# Mutating a nanobody against a YlbF family regulator

The target is a YlbF family regulator from a Spirochaetota bacterium.

Target sequence: MSDIEDIKQKAYELANSIAEHPVATRYFSLLQQMNEDEEALQLLSRLVEHGKKLNQKMESGEIDIENDPVSVELREALIEKPLVKEFVTAQNEYLGLIKEIMEILHHRLNP

Starting nanobody, numbered sequentially along the chain: QVQLQESGGGLVQAGGSLRLSCAASAAILRFFNVGWYRQAPGKERAAAAAALAGGGTRAADSVKGRFTISRDNAKNTVYLQMNSLKPEDTAVYYCAARHIIIEDLEYWGQGTQVTVSS

A model of the two together, with the target as the first chain:
């Protein structure tokens, strides 16, 4: 029971180390830039929404992604607004880091 | 940061079977096409099969009927079932994920060795 405070302190130290890592600082910096850019937020929303629709269509095997007109339009918009791709990339890297840390904990605690 | 991790490679006799696994994430499987590629010694990397983001699958002509790709969304894993293996299937096998919309956003695993002995 007295050791629970020590566990909490070590968790805080881990969180600080994560927050200072370049993968995390880049992610949170780009997140702030996204939140300040309405066009970027709208493009991200369109990308996610259309990705979900494409996902459903791919289950049927009836989609030509190269010629899908919404996908073509989105790819052109992404060229003009590179912040969105930068954000998605940084988000994937950050979530990948978090996943690796959670896997370390799981592996150590579940022999 | 590792986005894809292959496993299941090894040594197998000709005619045998092997199942490769590609551990990914829910986000990868939702928004990326995941495919299997292989690179034999001294050769260029070539496509072996693909899984589509929505759960559909396609196989390259060179391995049709012998290799089957599948996915388990609960485990966030894409599998490559390889049957009737031949010595010419010996290669490093990679899983790779390409975003379905965003160009030039892709991830590669580290690779797993498959060796088929005669």
């Amino acid at each position: 029971m007295s050791d629970i405070e020590d566990i909490k302190q070590k968790a805080y130290e881990l969180a600080n180390s994560i927050a200072e890592h370049p993968v995390a600082t880049r992610y949170f910096s780009l997140l702030q830039q996204m939140n300040e850019d309405e066009e970027a937020l709208q493009l991200l929303s369109r990308l996610v929404e259309h990705g979900k629709k494409l996902n459903q269509k791919m289950e049927s095997g009836e989609i030509d992604i190269e010629n899908d007109p919404v996908s073509v339009e989105l790819r052109e918009a992404l060229i003009e607004k590179p912040l969105v791709k930068e954000f998605v990339t940084a988000q994937n890297e950050y979530l990948g880091l978090i996943k690796e840390i959670m896997e370390i904990l799981h592996h150590r605690l579940n022999p | 940061q590792v986005q894809l991790q292959e496993s299941g490679g090894g040594l197998v006799q000709a005619g045998g079977s092997l199942r490769l696994s590609c551990a990914a994430s829910a986000a990868i499987l939702r928004f990326f096409n995941v495919g299997w590629y292989r690179q034999a010694p001294g050769k260029e990397r070539a496509a072996a099969a693909a899984a589509l983001a929505g759960g559909g699958t396609r196989a390259a002509d060179s391995v049709k009927g012998r290799f089957t790709i599948s996915r388990d969304n609960a485990k966030n894993t894409v599998y490559l079932q390889m049957n009737s293996l031949k010595p010419e299937d010996t290669a490093v096998y990679y899983c790779a994920a390409r975003h379905i919309i965003i160009e030039d956003l892709e991830y590669w695993g580290q690779g797993t060795q498959v060796t088929v002995s005669s």

All structures and effects described here are computed predictions, and real binding may differ.

## Tyrosine 107 to histidine

Changing the binder's tyrosine 107 to histidine is predicted to be detrimental to binding. In CDR3, Tyr107 rests against the target's Asn92 and hydrogen bonds to it. Histidine only grazes that residue, perhaps because its smaller ring is poorly placed. The starting nanobody remains the parent, the design each variant is built on until one improves on it.

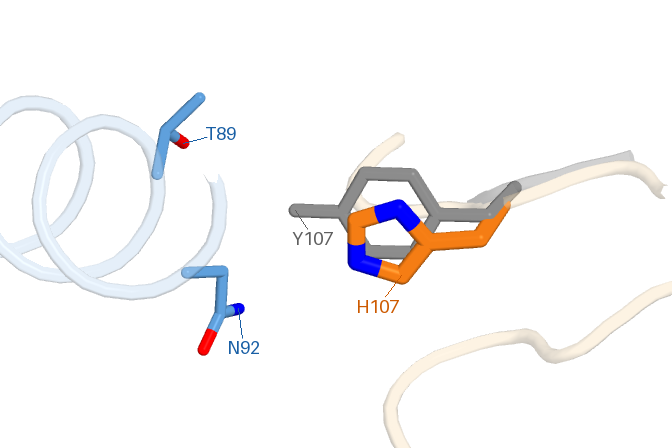
Tyrosine 107 to histidine beside target Thr89 and Asn92, with the old side chain gray, the new one orange and target residues blue. The close-ups each come from a single predicted structure, whose polar contacts are dashed; only those that persist from model to model count as bonds in the text.

## Histidine 99 to tryptophan

Carrying histidine 99 to tryptophan, the binder is severely impaired in predicted binding relative to the parent. This CDR3 histidine only brushes the target's Leu47, yet with tryptophan the nanobody cannot be placed reliably. The larger ring may not fit, though the contacts alone don't explain the loss.

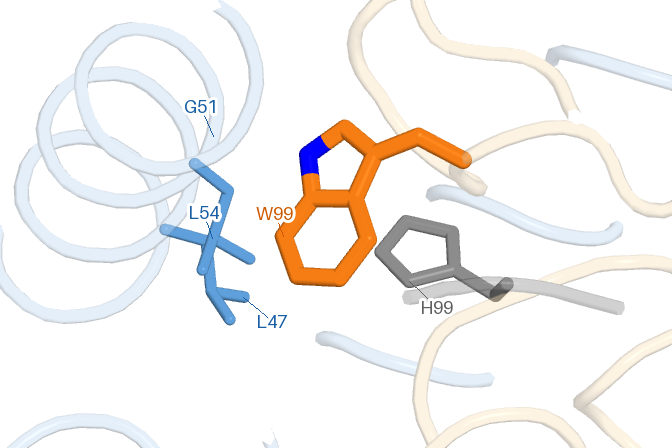
Histidine 99 to tryptophan, with target Leu47, Gly51 and Leu54.

## Aspartate 104 to alanine

With aspartate 104 changed to alanine, the nanobody is expected to bind far more loosely. Asp104, in CDR3, makes marginal contact with the target's Lys85, and the variant has no dependable bound structure. A negative charge near that lysine may matter more than the light contact suggests.

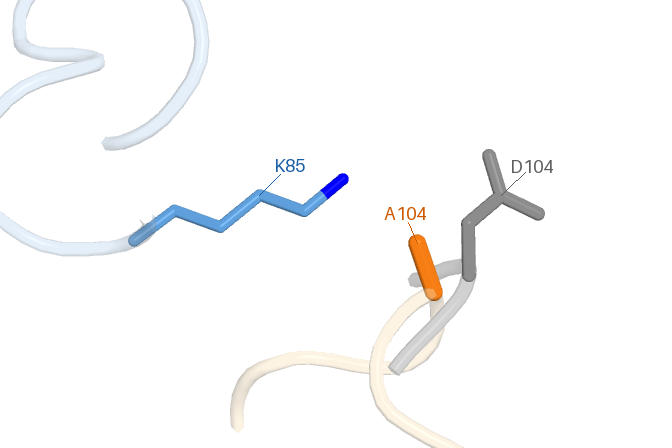
Aspartate 104 to alanine, with target Lys85.

## Aspartate 104 to tryptophan

For modelled binding, aspartate 104 to tryptophan is highly detrimental. The parent's light touch on target Lys85 again gives way to an uncertain complex. Neither a small nor a large side chain substitutes, suggesting that aspartate's charge or its influence on loop shape is what counts.

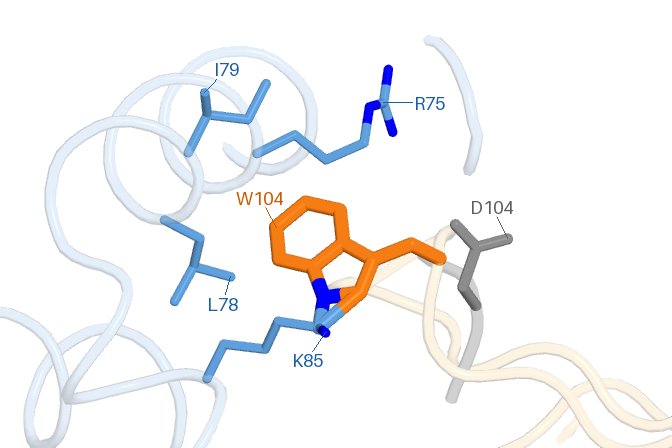
Aspartate 104 to tryptophan, with target Arg75, Leu78, Ile79 and Lys85.

## Isoleucine 100 to phenylalanine

Carrying isoleucine 100 to phenylalanine, the binder improves on the parent in predicted binding. The CDR3 isoleucine lies against the target's Gly51, Leu54, Met58 and Ile65. Phenylalanine leaves Gly51, keeps the others and reaches Asn55 and Glu66, while its backbone hydrogen bonds to target Arg75. The broad ring probably covers this largely hydrophobic patch more fully.

Elsewhere, binder Leu29 and Asn73 gain hydrogen bonds to target Asn55 and Glu59, respectively, while binder Ala24 loses its bond to target Lys99. This variant becomes the parent.

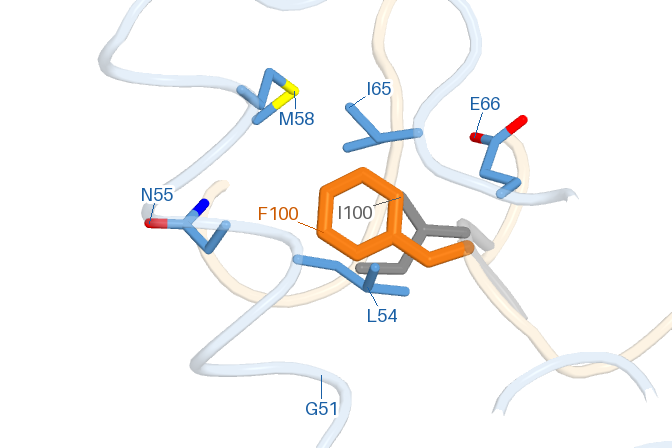
Isoleucine 100 to phenylalanine, with target Gly51, Leu54, Asn55, Met58, Ile65 and Glu66.

## Isoleucine 101 to histidine and tyrosine 107 to asparagine

With isoleucine 101 to histidine and tyrosine 107 to asparagine, both in CDR3, the nanobody is predicted to bind much more loosely. Ile101 nestles among the target's Leu47, His50, Leu54 and Leu74, and histidine trades His50 and Leu54 for Ser71 and Arg75. Asn107 still hydrogen bonds to target Asn92, but the nanobody shifts, and its Val2, Gln3 and Leu29 lose hydrogen bonds. A polar ring may suit the leucine-rich patch poorly, although either mutation could be responsible.

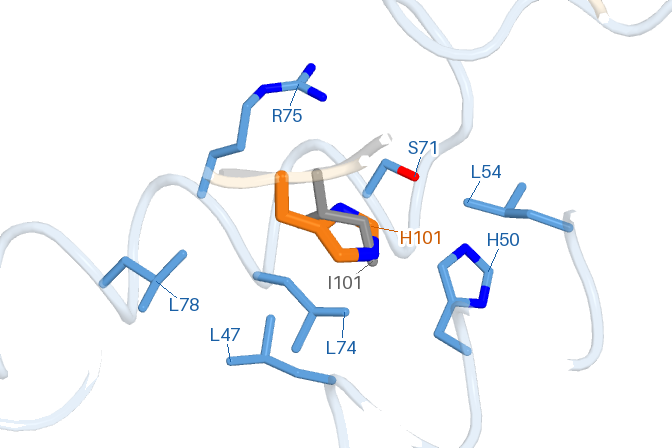
Isoleucine 101 to histidine, with target Leu47, His50, Leu54, Ser71, Leu74, Arg75 and Leu78.

## Phenylalanine 31 to tryptophan and arginine 58 to leucine

Together, phenylalanine 31 to tryptophan and arginine 58 to leucine are strongly detrimental to computed binding. In the parent, Phe31 of CDR1 sits on the target's Val48 and Gly51, while Arg58 of CDR2 skims target Ile63. The variant yields no trustworthy complex, and the two effects cannot be separated.

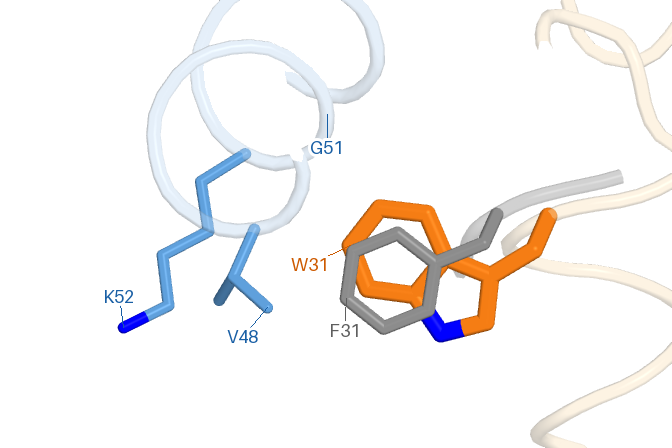
Phenylalanine 31 to tryptophan, with target Val48, Gly51 and Lys52.

## Phenylalanine 32 to valine

The binder carrying phenylalanine 32 to valine is greatly impaired in predicted binding. Phe32, in CDR1, only just reaches the target's Met58 and Asn92, but with valine no convincing binding arrangement emerges. Such faint contacts explain little, so the aromatic ring may instead support the binder's own loops.

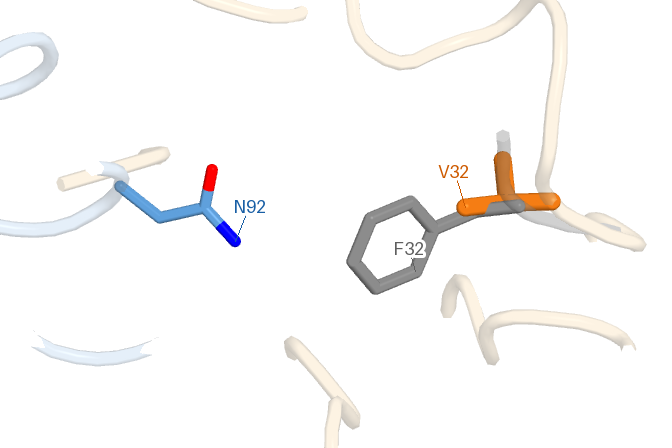
Phenylalanine 32 to valine, overlaid on the parent's pose, with target Asn92.

## Phenylalanine 100 to asparagine and aspartate 104 to asparagine

With phenylalanine 100 to asparagine and aspartate 104 to asparagine, the nanobody is expected to hold the target far more loosely. CDR3 gives up both the ring covering target Leu54, Met58 and Ile65 and the charge near target Lys85, and the binder's placement becomes uncertain. Either loss could plausibly account for this.

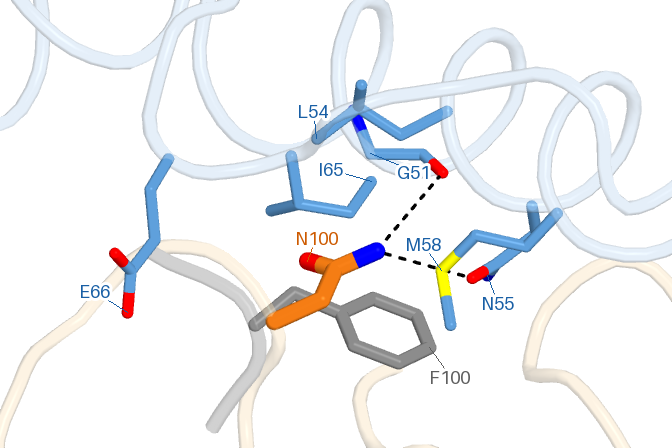
Phenylalanine 100 to asparagine, with target Gly51, Leu54, Asn55, Met58, Ile65 and Glu66.

## Phenylalanine 32 to tyrosine and glycine 54 to histidine

For predicted binding, pairing phenylalanine 32 to tyrosine with glycine 54 to histidine is beneficial. Tyrosine keeps the aromatic ring and adds a hydroxyl, and a glancing contact with target Asn92 becomes a hydrogen bond. In CDR2, Gly54 hardly meets target Met58, whereas histidine lies against both Met58 and Glu59. Binder Arg30 also settles against target Lys52. Either mutation or both may supply the gain, and both pass into the new parent.

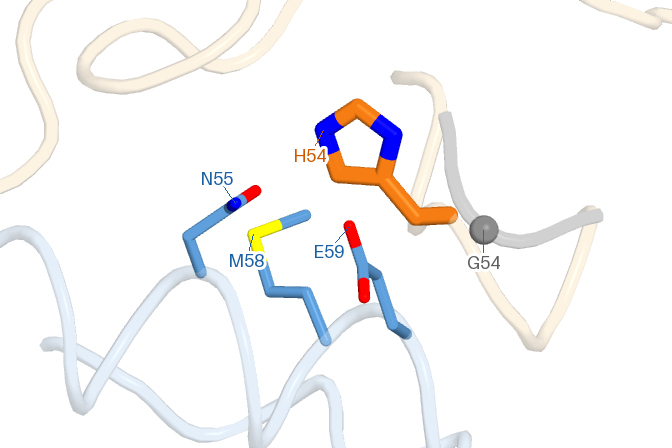
Glycine 54 to histidine, with target Asn55, Met58 and Glu59.

## Tyrosine 107 to isoleucine

Carrying tyrosine 107 to isoleucine, the binder is impaired in modelled binding. Isoleucine's side chain cannot hydrogen bond and scarcely reaches target Asn92, which likely explains the decline. Binder Leu105 gains contact with target Val88, but binder Gln1 comes away from target Gly96 and Leu97.

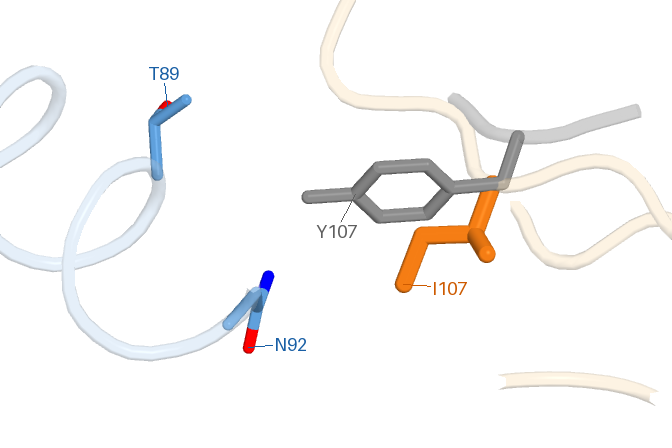
Tyrosine 107 to isoleucine, with target Thr89 and Asn92.

## Tyrosine 107 to valine

With tyrosine 107 changed to valine, the nanobody is predicted to bind much more loosely. Both the hydrogen bond and the packing with target Asn92 disappear, leaving no consistent contact here. Valine is nonpolar and shorter still than isoleucine, which may be why it costs more.

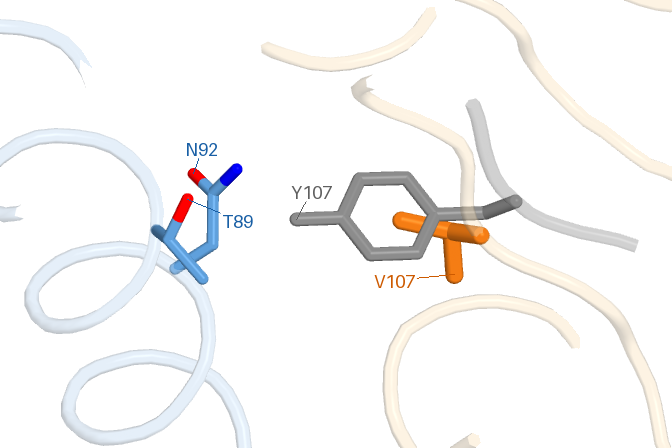
Tyrosine 107 to valine, with target Thr89 and Asn92.

## Leucine 29 to phenylalanine and phenylalanine 31 to tryptophan

Combining leucine 29 to phenylalanine with phenylalanine 31 to tryptophan in CDR1 is very detrimental to predicted binding. Phe29 brushes target Asn55, as leucine does, and also Met58. Trp31 keeps the parent's contacts with target Val48, Gly51 and Lys52.

Binder Glu103 and Asp104 gain salt bridges to target Arg75 and Lys85, respectively, while Glu103 loses its backbone bond to Lys85 and binder Arg30 leaves target Lys52. These mixed changes don't explain so large a drop, and they show that new salt bridges guarantee little.

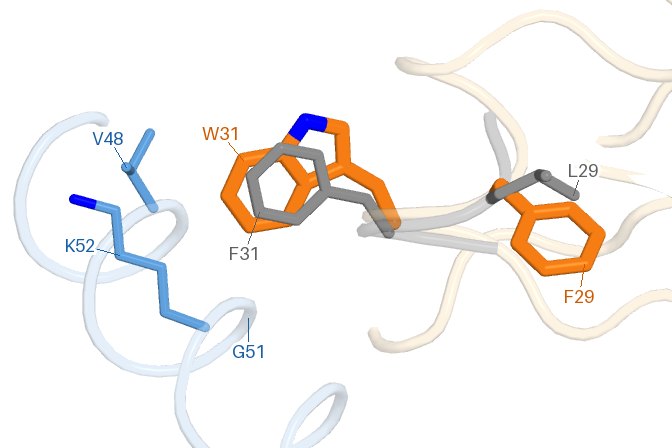
Leucine 29 to phenylalanine and phenylalanine 31 to tryptophan, with target Val48, Gly51 and Lys52.

## Asparagine 33 to tyrosine

Carrying asparagine 33 to tyrosine, the binder is essentially unchanged in predicted binding. This CDR1 position goes from grazing target Met58 to resting against it. The extra contact may add little because binder His54 and Phe100 already cover that methionine. The parent keeps asparagine.

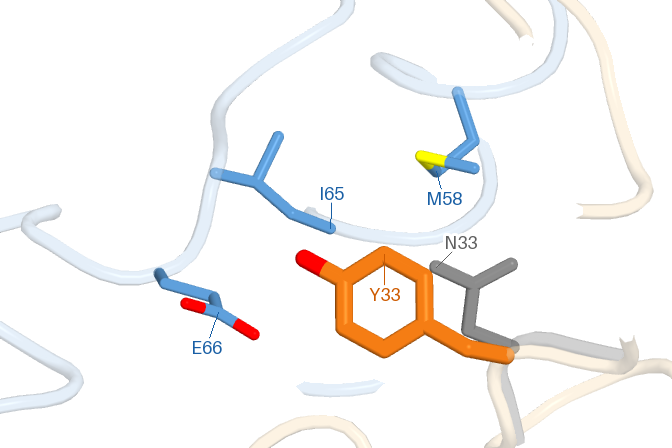
Asparagine 33 to tyrosine, with target Met58, Ile65 and Glu66.

## Glycine 56 to proline

With glycine 56 changed to proline, the nanobody is expected to bind much like the parent. Either residue makes only slight contact with target Ile63, so this edge of CDR2 seems to tolerate a stiffer backbone. The mutation is not carried forward.

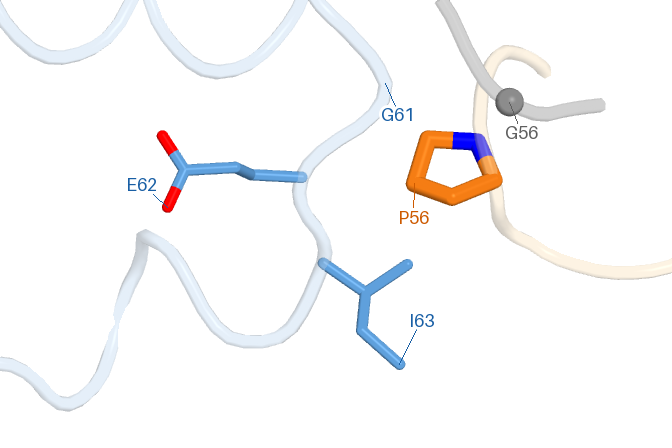
Glycine 56 to proline, with target Gly61, Glu62 and Ile63.

## Phenylalanine 31 to tryptophan

On its own, phenylalanine 31 to tryptophan is strongly detrimental to computed binding. Tryptophan still meets target Val48, Gly51 and Lys52, but binder Gln1 and Arg30 lose their packing against target Leu97 and Lys52, and binder Gln3 loses its hydrogen bond to target Asn92. The bulkier ring may nudge the nanobody out of position, which could also have hurt the earlier pairs containing it.

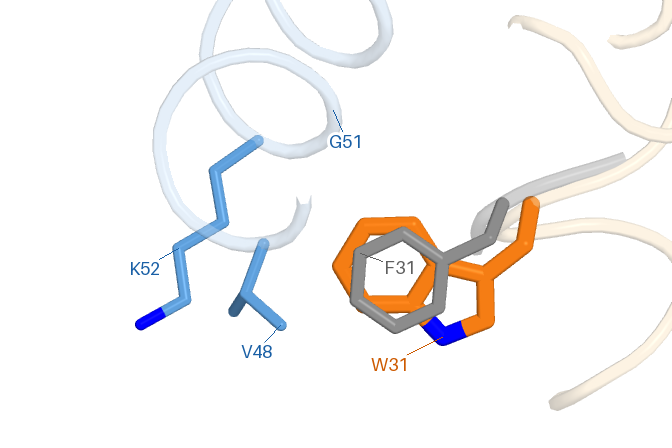
Phenylalanine 31 to tryptophan, with target Val48, Gly51 and Lys52.

## Arginine 30 to asparagine and glutamate 103 to proline

Carrying arginine 30 to asparagine and glutamate 103 to proline, the binder is about level with the parent in predicted binding. In CDR1, Arg30 presses against target Lys52 despite their shared positive charge, while asparagine only skims target Gly51 and Asn55. In CDR3, proline keeps glutamate's backbone hydrogen bond to target Lys85 but loses its packing against Arg75. Reduced repulsion may offset lost contact, or neither mutation may matter much. The parent stays.

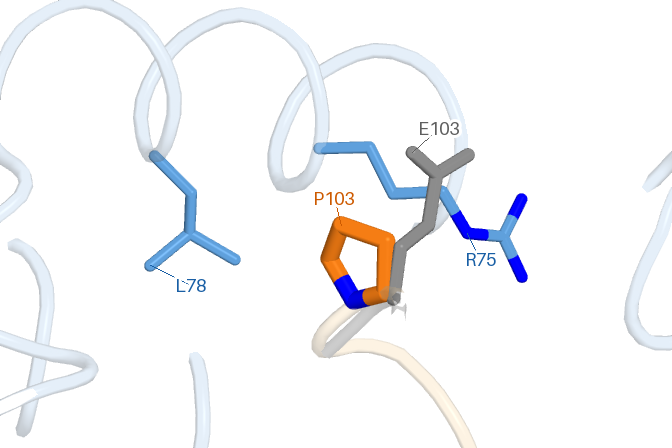
Glutamate 103 to proline, with target Arg75 and Leu78.

## Phenylalanine 31 to asparagine

With phenylalanine 31 changed to asparagine, the nanobody is predicted to bind more loosely. The ring's close fit against target Val48, Gly51 and Lys52 dwindles to light contact with Val48 and Gly51, and binder Arg30 leaves Lys52. A small polar side chain probably cannot cover the helix surface that the glycine leaves open.

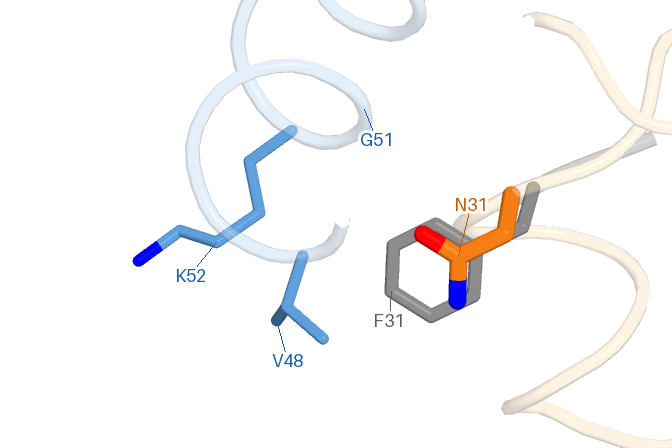
Phenylalanine 31 to asparagine, with target Val48, Gly51 and Lys52.

## What this target wants from a binder

The best design carries phenylalanine 32 to tyrosine, glycine 54 to histidine and isoleucine 100 to phenylalanine. It is predicted to bind better than the starting nanobody, with moderate confidence in the modelled interface.

Final sequence: QVQLQESGGGLVQAGGSLRLSCAASAAILRFYNVGWYRQAPGKERAAAAAALAHGGTRAADSVKGRFTISRDNAKNTVYLQMNSLKPEDTAVYYCAARHFIIEDLEYWGQGTQVTVSS

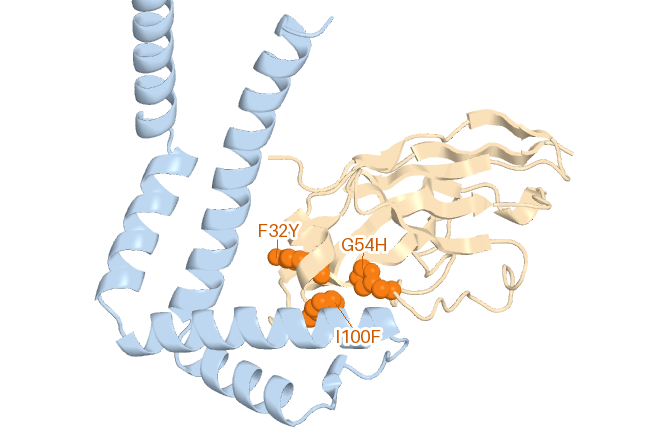
The final complex, with the target pale blue, the binder pale orange and side chains that differ from the start as orange spheres.

The predictions favor a hydrophobic CDR3 core, with Phe100 against target Leu54, Met58 and Ile65, and Ile101 and Ile102 on the leucine-rich surface around target Leu47. They also favor tyrosines at binder positions 32 and 107, both hydrogen bonding to target Asn92, and His54 against target Met58 and Glu59, though Tyr32 and His54 are supported only as a pair. At binder position 31, phenylalanine suits the surface around target Gly51 better than tryptophan or asparagine. The nanobody's N-terminus adds contacts along the target helix from Asn92 to Glu100.

On the binder, the predictions argue against tryptophan at 99, valine at 32, and replacing Tyr107 or Asp104. Tyrosine at 33 and proline at 56 are tolerated without gain. Light contact with the target does not make a position free to change: His99 and Asp104 hardly meet it, yet the predictions strongly favor keeping both.